Scientist: An arginine at the end of a helix marks this site on the target, a bacterial enzyme of the catechol 2,3-dioxygenase-like lactoylglutathione lyase family. The binder is a nanobody.

The target sequence is: MKLARVILFTGQIEAMSKFYGDVLGLKKIVTNETGWQEFAAGGARIALHSGPSSPGRKGPKIVFHAKDVAALRETLVARGASFGKVRQGEMFCLCDGKDPDGNPIQLSDR

The starting binder is: DVQLVESGGGLVQPGGSLRLSCAASGFTFSTYILSWFRQAPGKEREFIGAIFDDPSVKYYAVSEKGRFTISRDNSKNTLYLQMNSLRPEDTAVYYCAAYLPPPNGHDPSSTVYWGQGTLVTVSS

Structure prediction before any mutation:
Amino acid sequence: MKLARVILFTGQIEAMSKFYGDVLGLKKIVTNETGWQEFAAGGARIALHSGPSSPGRKGPKIVFHAKDVAALRETLVARGASFGKVRQGEMFCLCDGKDPDGNPIQLSDR
Amino acid sequence: DVQLVESGGGLVQPGGSLRLSCAASGFTFSTYILSWFRQAPGKEREFIGAIFDDPSVKYYAVSEKGRFTISRDNSKNTLYLQMNSLRPEDTAVYYCAAYLPPPNGHDPSSTVYWGQGTLVTVSS
Repeated sequence: MKLARVILFTGQIEAMSKFYGDVLGLKKIVTNETGWQEFAAGGARIALHSGPSSPGRKGPKIVFHAKDVAALRETLVARGASFGKVRQGEMFCLCDGKDPDGNPIQLSDR
Repeated sequence: DVQLVESGGGLVQPGGSLRLSCAASGFTFSTYILSWFRQAPGKEREFIGAIFDDPSVKYYAVSEKGRFTISRDNSKNTLYLQMNSLRPEDTAVYYCAAYLPPPNGHDPSSTVYWGQGTLVTVSS
């Protein structure tokens, strides 16, 4: 069984699409469906579906792997992303952020 | 070649309003993502919000409480930040930034351009 996609419902699909595509730099997968957009995220996809959003406070959280969390954070923030401070744990480094709807996202080297 | 120049900063009383401008030159303004940031003394630079090539498409940091409005006028190559109900904690240097995303959504060499900043002081 493989994870095919994670679906995010959003009332602002244009802003969310530009965030995941232009700001985060995920490859847009062309579709002909109104109110639907997919992005490549390794072996799975992040999909946006028109509809009311319901962001969780702690999760679910979408985590992107980064070899250098601090460097990627600097790049993405400069492009217009909202990421907090880099935090170093004993085993790995991470920073938390939010997409335009307030869904939790994270950069991590684990 | 590329220039971003912020203006409109100054001293304002709590509860007051300011409109900041960011005048741009040296690039095709209408295609860029434009953003506002601020940096208070002794703090990290904070994202305020972004406006895309379509002026109706914009978003703000989740911590933004609806007192600020981003807009752009592509005919004047100018980005704006309208700030209302200002508080002392809004005291900061305010910066604009411009970013052109690559056509395929991937280019590690893409450059962000920054303005010099304009100081906003909110004090009685």

How do they meet?

Colleague: Every structure and binding outcome here comes from computation, with nothing measured. Numbering runs sequentially along each chain, without an antibody scheme. That arginine, target Arg79, meets the binder's CDR3 loop. CDR2 lies against the target helix carrying Lys18 and Val23, while framework residues cover target Val77 and Ala78.

Scientist: Take F52Q, D53E and P101Y together. In CDR2, Phe52 rests on target Lys18 and Val23, and Asp53 forms a salt bridge with that lysine. CDR3's Pro101 contacts target Asp22. Would this design hurt the binder's grip?

Colleague: Yes, predicted binding is far weaker, with no reliable pose. Losing the phenyl ring may cost hydrophobic contact, but the mutations' effects cannot be separated.

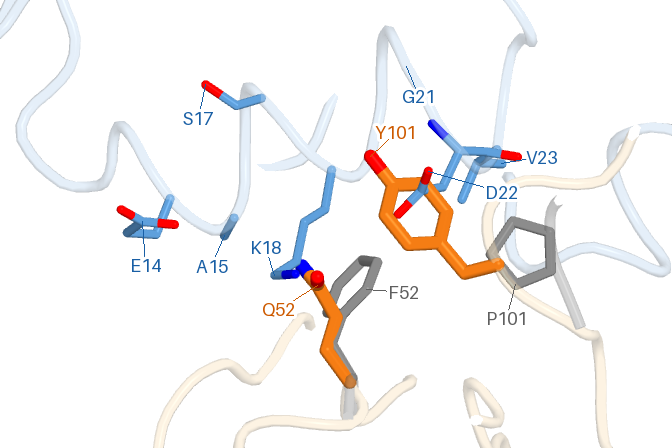
F52Q and P101Y are laid onto the earlier pose near target Lys18, Asp22 and Val23, with old side chains gray, new ones orange and target residues blue. Only one of the repeated predictions is pictured each time, with dashes for its possible hydrogen bonds; the text counts only contacts that most of the models share.

Scientist: Consider I33V, S35A and Y99T. CDR1's Ile33 and Ser35 only graze the target around Arg79, whereas CDR3's Tyr99 packs against that arginine and hydrogen-bonds to it. I only have budget for improvements. Does this qualify?

Colleague: It doesn't; computed binding falls sharply. No convincing complex emerges. Threonine may be too short to cover the arginine, though all three side chains shrink.

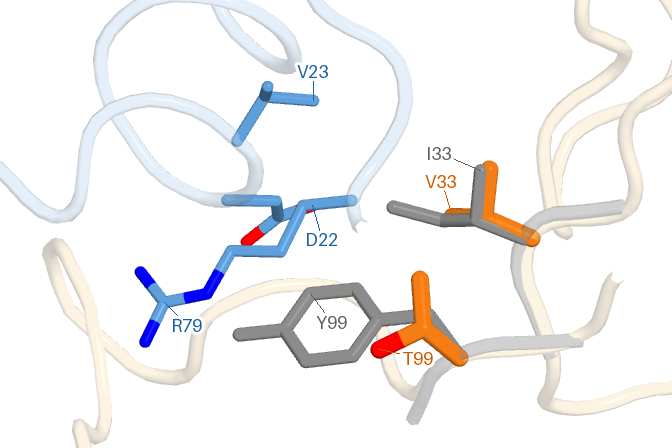
Y99T and I33V are laid onto the earlier pose beside target Asp22, Val23 and Arg79.

Scientist: Within CDR3, take P101Y, D107W and V112F. Pro101 lies against target Asp22, Asp107 brushes target Arg79, and Val112 sits on target Ala78. Would binding differ from the incumbent, our best design so far?

Colleague: Yes, it is predicted to be much weaker. The binder's placement becomes uncertain, perhaps because the added rings crowd the loop.

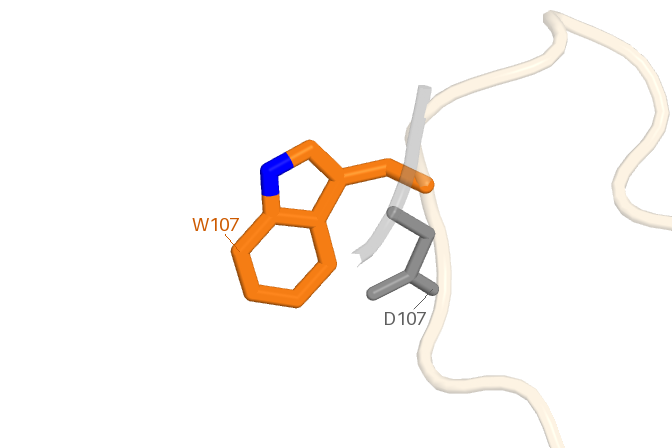
D107W is shown, with no target residue near enough to draw.

Scientist: Assume Y99Q alone, replacing the binder tyrosine that packs and hydrogen-bonds with target Arg79. Is binding predicted to drop?

Colleague: Yes, steeply, and no dependable pose remains. Glutamine can still make hydrogen bonds, so the likelier loss is the ring, a broad surface for arginine to lie against.

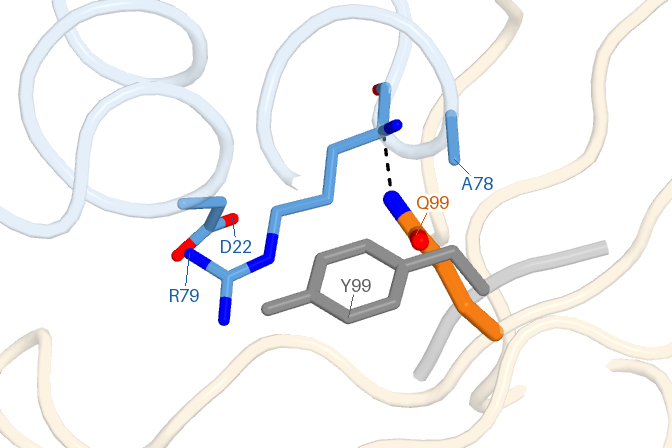
Y99Q appears with target Asp22, Ala78 and Arg79.

Scientist: Would Y99F, removing only the hydroxyl from that partner of target Arg79, hurt the grip?

Colleague: No, predicted binding improves, and this becomes the incumbent. Binder Phe99 loses the hydrogen bond but packs against target Val23 as well as Arg79, and binder Ile33 settles onto target Asp22. Ring packing seems to matter more here than the hydroxyl.

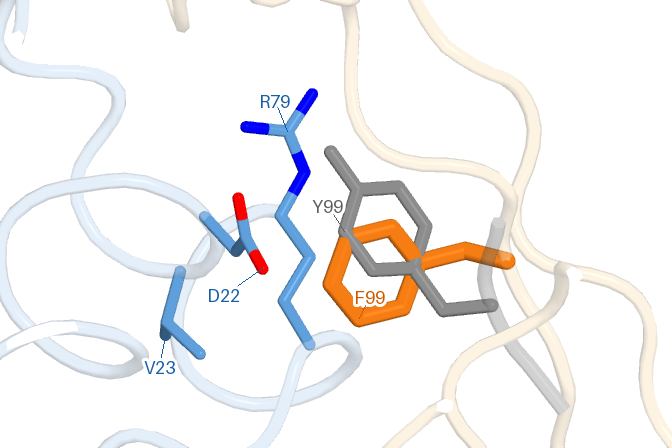
Y99F appears with target Asp22, Val23 and Arg79.

Scientist: Y59R replaces a CDR2 tyrosine that contacts target Phe19 and Pro100 and hydrogen-bonds to the backbone of target Gly80. Does it earn a place in my budget?

Colleague: It doesn't; modelled binding is far weaker. Arginine keeps those contacts, though binder His106 leaves target Lys27. The contacts don't readily explain so large a fall; a charge may be costly among nonpolar neighbours.

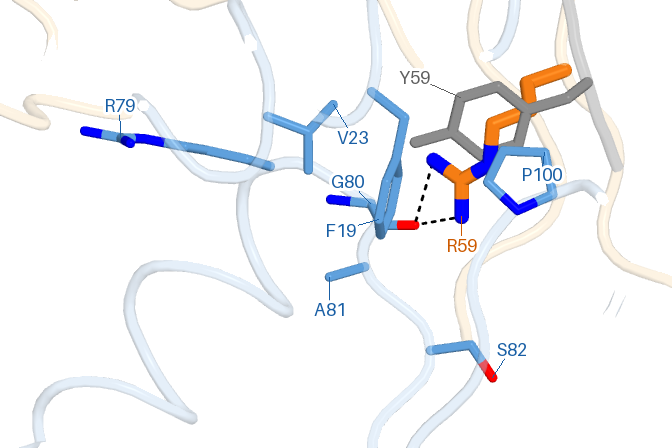
Y59R appears with target Phe19, Gly80 and Pro100.

Scientist: Combine Y59R with F99H and P101R. Besides that tyrosine, this replaces binder Phe99, against target Val23 and Arg79, and binder Pro101, against target Asp22. Any difference from the incumbent?

Colleague: Yes, much weaker binding is expected, and the pose is unresolved. Disturbing both aromatic contacts is a plausible cause, but the individual effects are unknown.

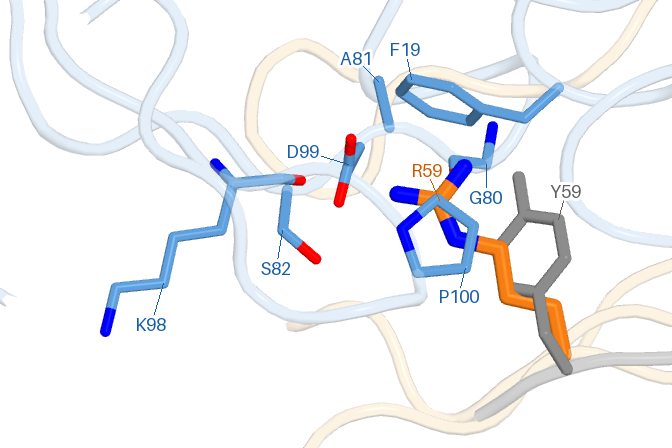
Y59R is laid onto the earlier pose near target Phe19, Gly80 and Pro100.

Scientist: Suppose Y59S removes the binder's ring from target Phe19, Gly80 and Pro100. Does predicted binding drop?

Colleague: Yes, greatly. The binder finds no settled position. Serine retains a hydroxyl, but probably lacks both the reach for the target backbone and the surface for packing.

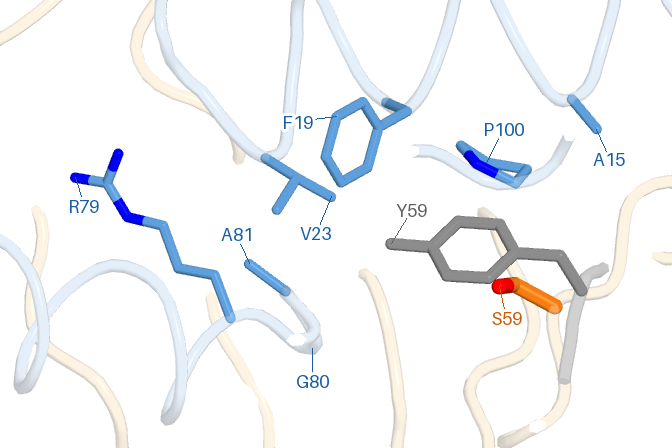
Y59S appears with target Phe19, Gly80 and Pro100.

Scientist: Next door, K58Y replaces a CDR2 lysine that only skims target Ala15. Would it weaken the hold?

Colleague: No, it is predicted to strengthen it, so K58Y joins Y99F in the incumbent. Binder Tyr58 merely brushes target Gln12 and Ala15. Binder Tyr59 gains packing with target Ala15, while binder His106 loses target Lys27. The benefit may be indirect, through how CDR2 sits.

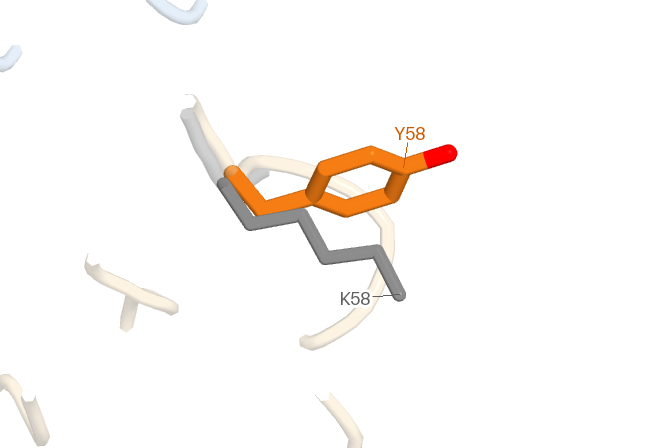
K58Y is shown, with no target residue close enough to include.

Scientist: Now F52K, F99Y and D107R. Binder Phe52 covers target Lys18 and Val23, binder Phe99 leans on target Arg79, and binder Asp107 has a backbone hydrogen bond with that arginine. Does this qualify as an improvement?

Colleague: It doesn't; computed binding plunges, leaving no trustworthy pose. New positive charges near target Lys18 and Arg79 could be repelled, though no mutation is isolated.

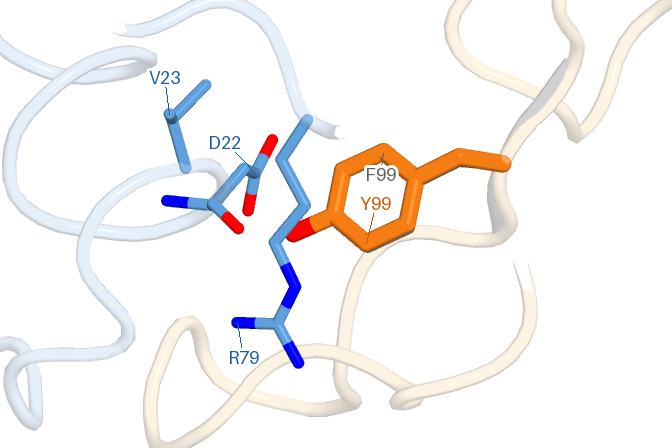
F99Y is laid onto the earlier pose beside target Asp22, Val23 and Arg79.

Scientist: I33L just moves a branch on the CDR1 residue resting against target Asp22. Would it bind any differently?

Colleague: Yes, far more weakly in the prediction. Leucine only grazes target Val23 and Arg79. Binder Phe52 also loses target Val23, and binder Tyr59 loses target Ala15. Isoleucine's shape apparently helps seat the surrounding interface.

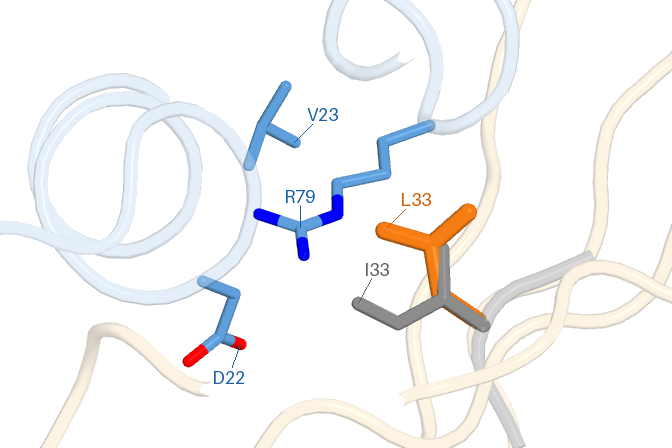
I33L appears with target Asp22, Val23 and Arg79.

Scientist: Assume Y59I. The binder's tyrosine now contacts target Ala15, Phe19 and Pro100 and bonds to the Gly80 backbone. Is binding expected to fall?

Colleague: Yes, by a lot. Isoleucine keeps target Ala15 and Pro100 but loses Phe19 and the hydrogen bond. Binder Val57 gains target Lys18, while binder Asp53 comes near the similarly charged target Asp22. Hydrophobicity alone seems insufficient.

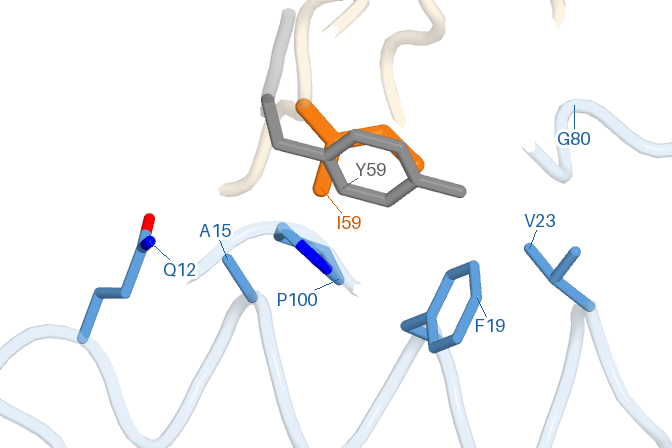
Y59I appears with target Ala15, Phe19, Gly80 and Pro100.

Scientist: Take S35D, D53W and P108Q. Binder Ser35 and Pro108 scarcely reach target Arg79, and binder Asp53 pairs with target Lys18. Would the grip suffer?

Colleague: Yes, the predicted loss is large, with no clear binding arrangement. Tryptophan's bulk or a partly buried aspartate might be responsible, but the cause stays open.

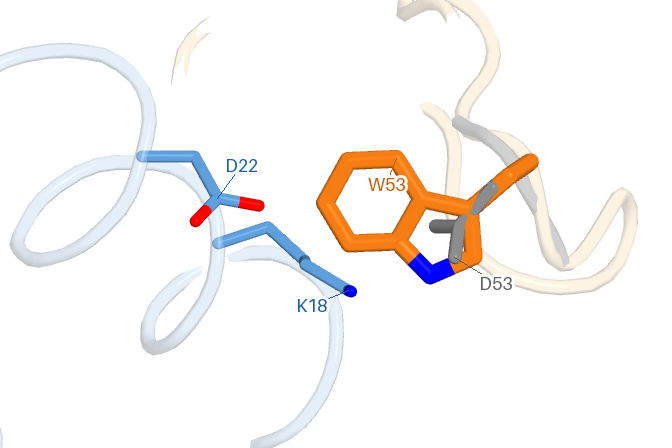
D53W is laid onto the earlier pose near target Lys18 and Asp22.

Scientist: Y59L again replaces the binder tyrosine spanning target Ala15, Phe19, Gly80 and Pro100. Is it worth my budget?

Colleague: No, modelled binding goes far down. Of those partners, leucine keeps only Pro100. Binder Val57 gains target Lys18, but binder Val62 loses target Lys98, and binder Asp53 again approaches target Asp22. Together, the substitutions suggest this position needs tyrosine's combination of ring and hydroxyl.

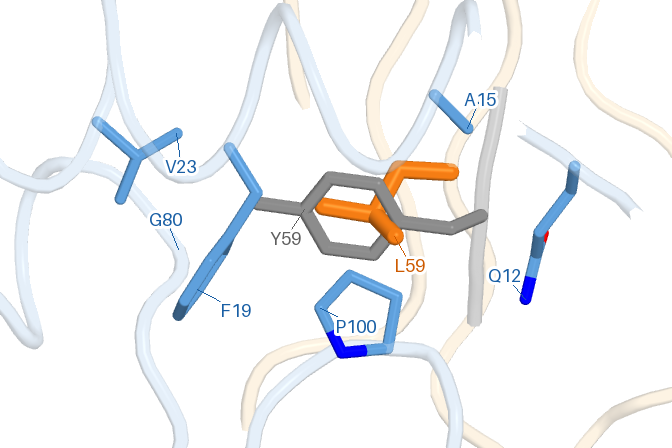
Y59L appears with target Ala15, Phe19, Gly80 and Pro100.

Scientist: Consider F52W, D53P and F99Y. Binder Phe52 touches target Lys18 and Val23, binder Asp53 makes the salt bridge to that lysine, and binder Phe99 rests on target Arg79. Would binding differ from the incumbent?

Colleague: Yes, it is predicted to be stronger, making this the incumbent. Binder Trp52 spans target Lys18, Asp22 and Val23 and hydrogen-bonds to Asp22. Binder Pro53 has no lasting target contact. Binder Tyr99 packs against target Arg79 and bonds to its backbone. In CDR3, Pro102 takes over from Pro101 against target Asp22, and Asn104 contacts target Lys28 and hydrogen-bonds to its backbone.

Tryptophan's larger ring and NH donor plausibly suit this partly nonpolar, partly acidic patch, but credit belongs to the combination.

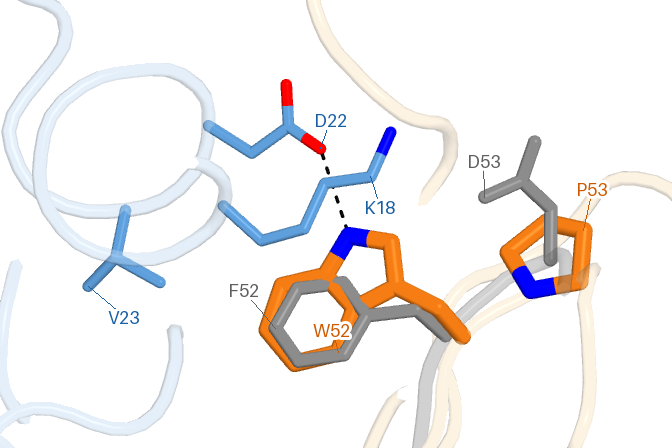
F52W and D53P appear with target Lys18, Asp22 and Val23.

Scientist: Suppose V57K replaces the CDR2 valine lying against target Glu14. Is binding predicted to drop?

Colleague: Yes, severely, and no credible pose results. Although lysine could pair with glutamate, it may lose valine's compact packing or be repelled by nearby target Lys18.

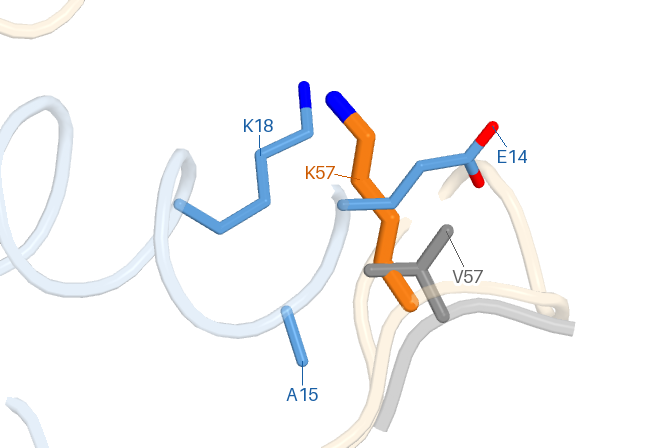
V57K is laid onto the earlier pose near target Glu14, Ala15 and Lys18.

Scientist: Would V57I, at that same contact with target Glu14, hurt the grip?

Colleague: No, predicted binding holds about steady, so the incumbent keeps valine. Isoleucine reaches target Ala15 and Lys18 as well as Glu14. There seems to be room for it, but the extra contact brings no clear gain.

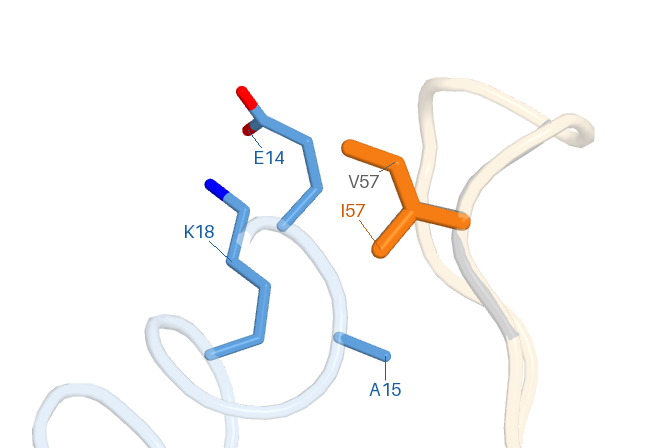
V57I appears with target Glu14, Ala15 and Lys18.

Scientist: Which design comes out best overall?

Colleague: The one carrying F52W, D53P and K58Y, with binder position 99 back at its starting tyrosine. Its predicted binding is far better than the start's, and its interface is modelled with confidence.

Its sequence is: DVQLVESGGGLVQPGGSLRLSCAASGFTFSTYILSWFRQAPGKEREFIGAIWPDPSVYYYAVSEKGRFTISRDNSKNTLYLQMNSLRPEDTAVYYCAAYLPPPNGHDPSSTVYWGQGTLVTVSS

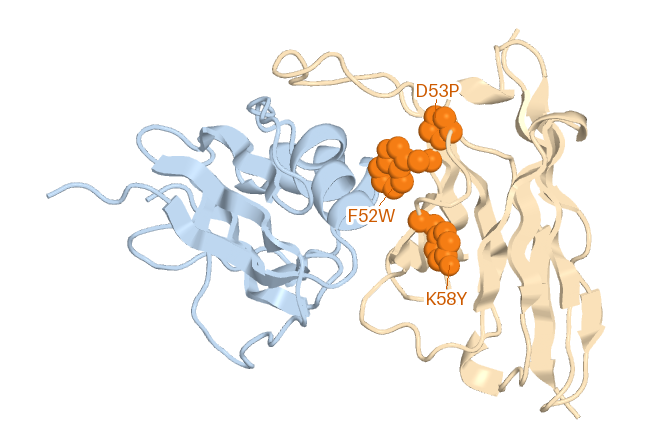
The whole final complex shows the target in pale blue, the binder in pale orange, and side chains differing from the start as orange spheres.

Scientist: So what does this target want from a binder?

Colleague: The predictions favor aromatic side chains at binder positions 52, 59 and 99. Tryptophan at 52, in company with Pro53, covers target Lys18, Asp22 and Val23. Tyrosine at 59 links target Phe19 and Pro100 with the Gly80 backbone. At 99, a ring meets target Arg79: phenylalanine wins the direct comparison, though the best design has tyrosine.

Around these, they favor binder Ile33, Tyr58, and valine or isoleucine at 57. Binder Phe37, Val112 and Trp114 cover target Ala78, and binder Glu44 pairs with target Arg73, though none is tested alone. The predictions argue against replacing binder Tyr59, removing the ring at 99, leucine at 33 and lysine at 57, and more tentatively against crowding CDR3 or adding positive charge near target Lys18 and Arg79.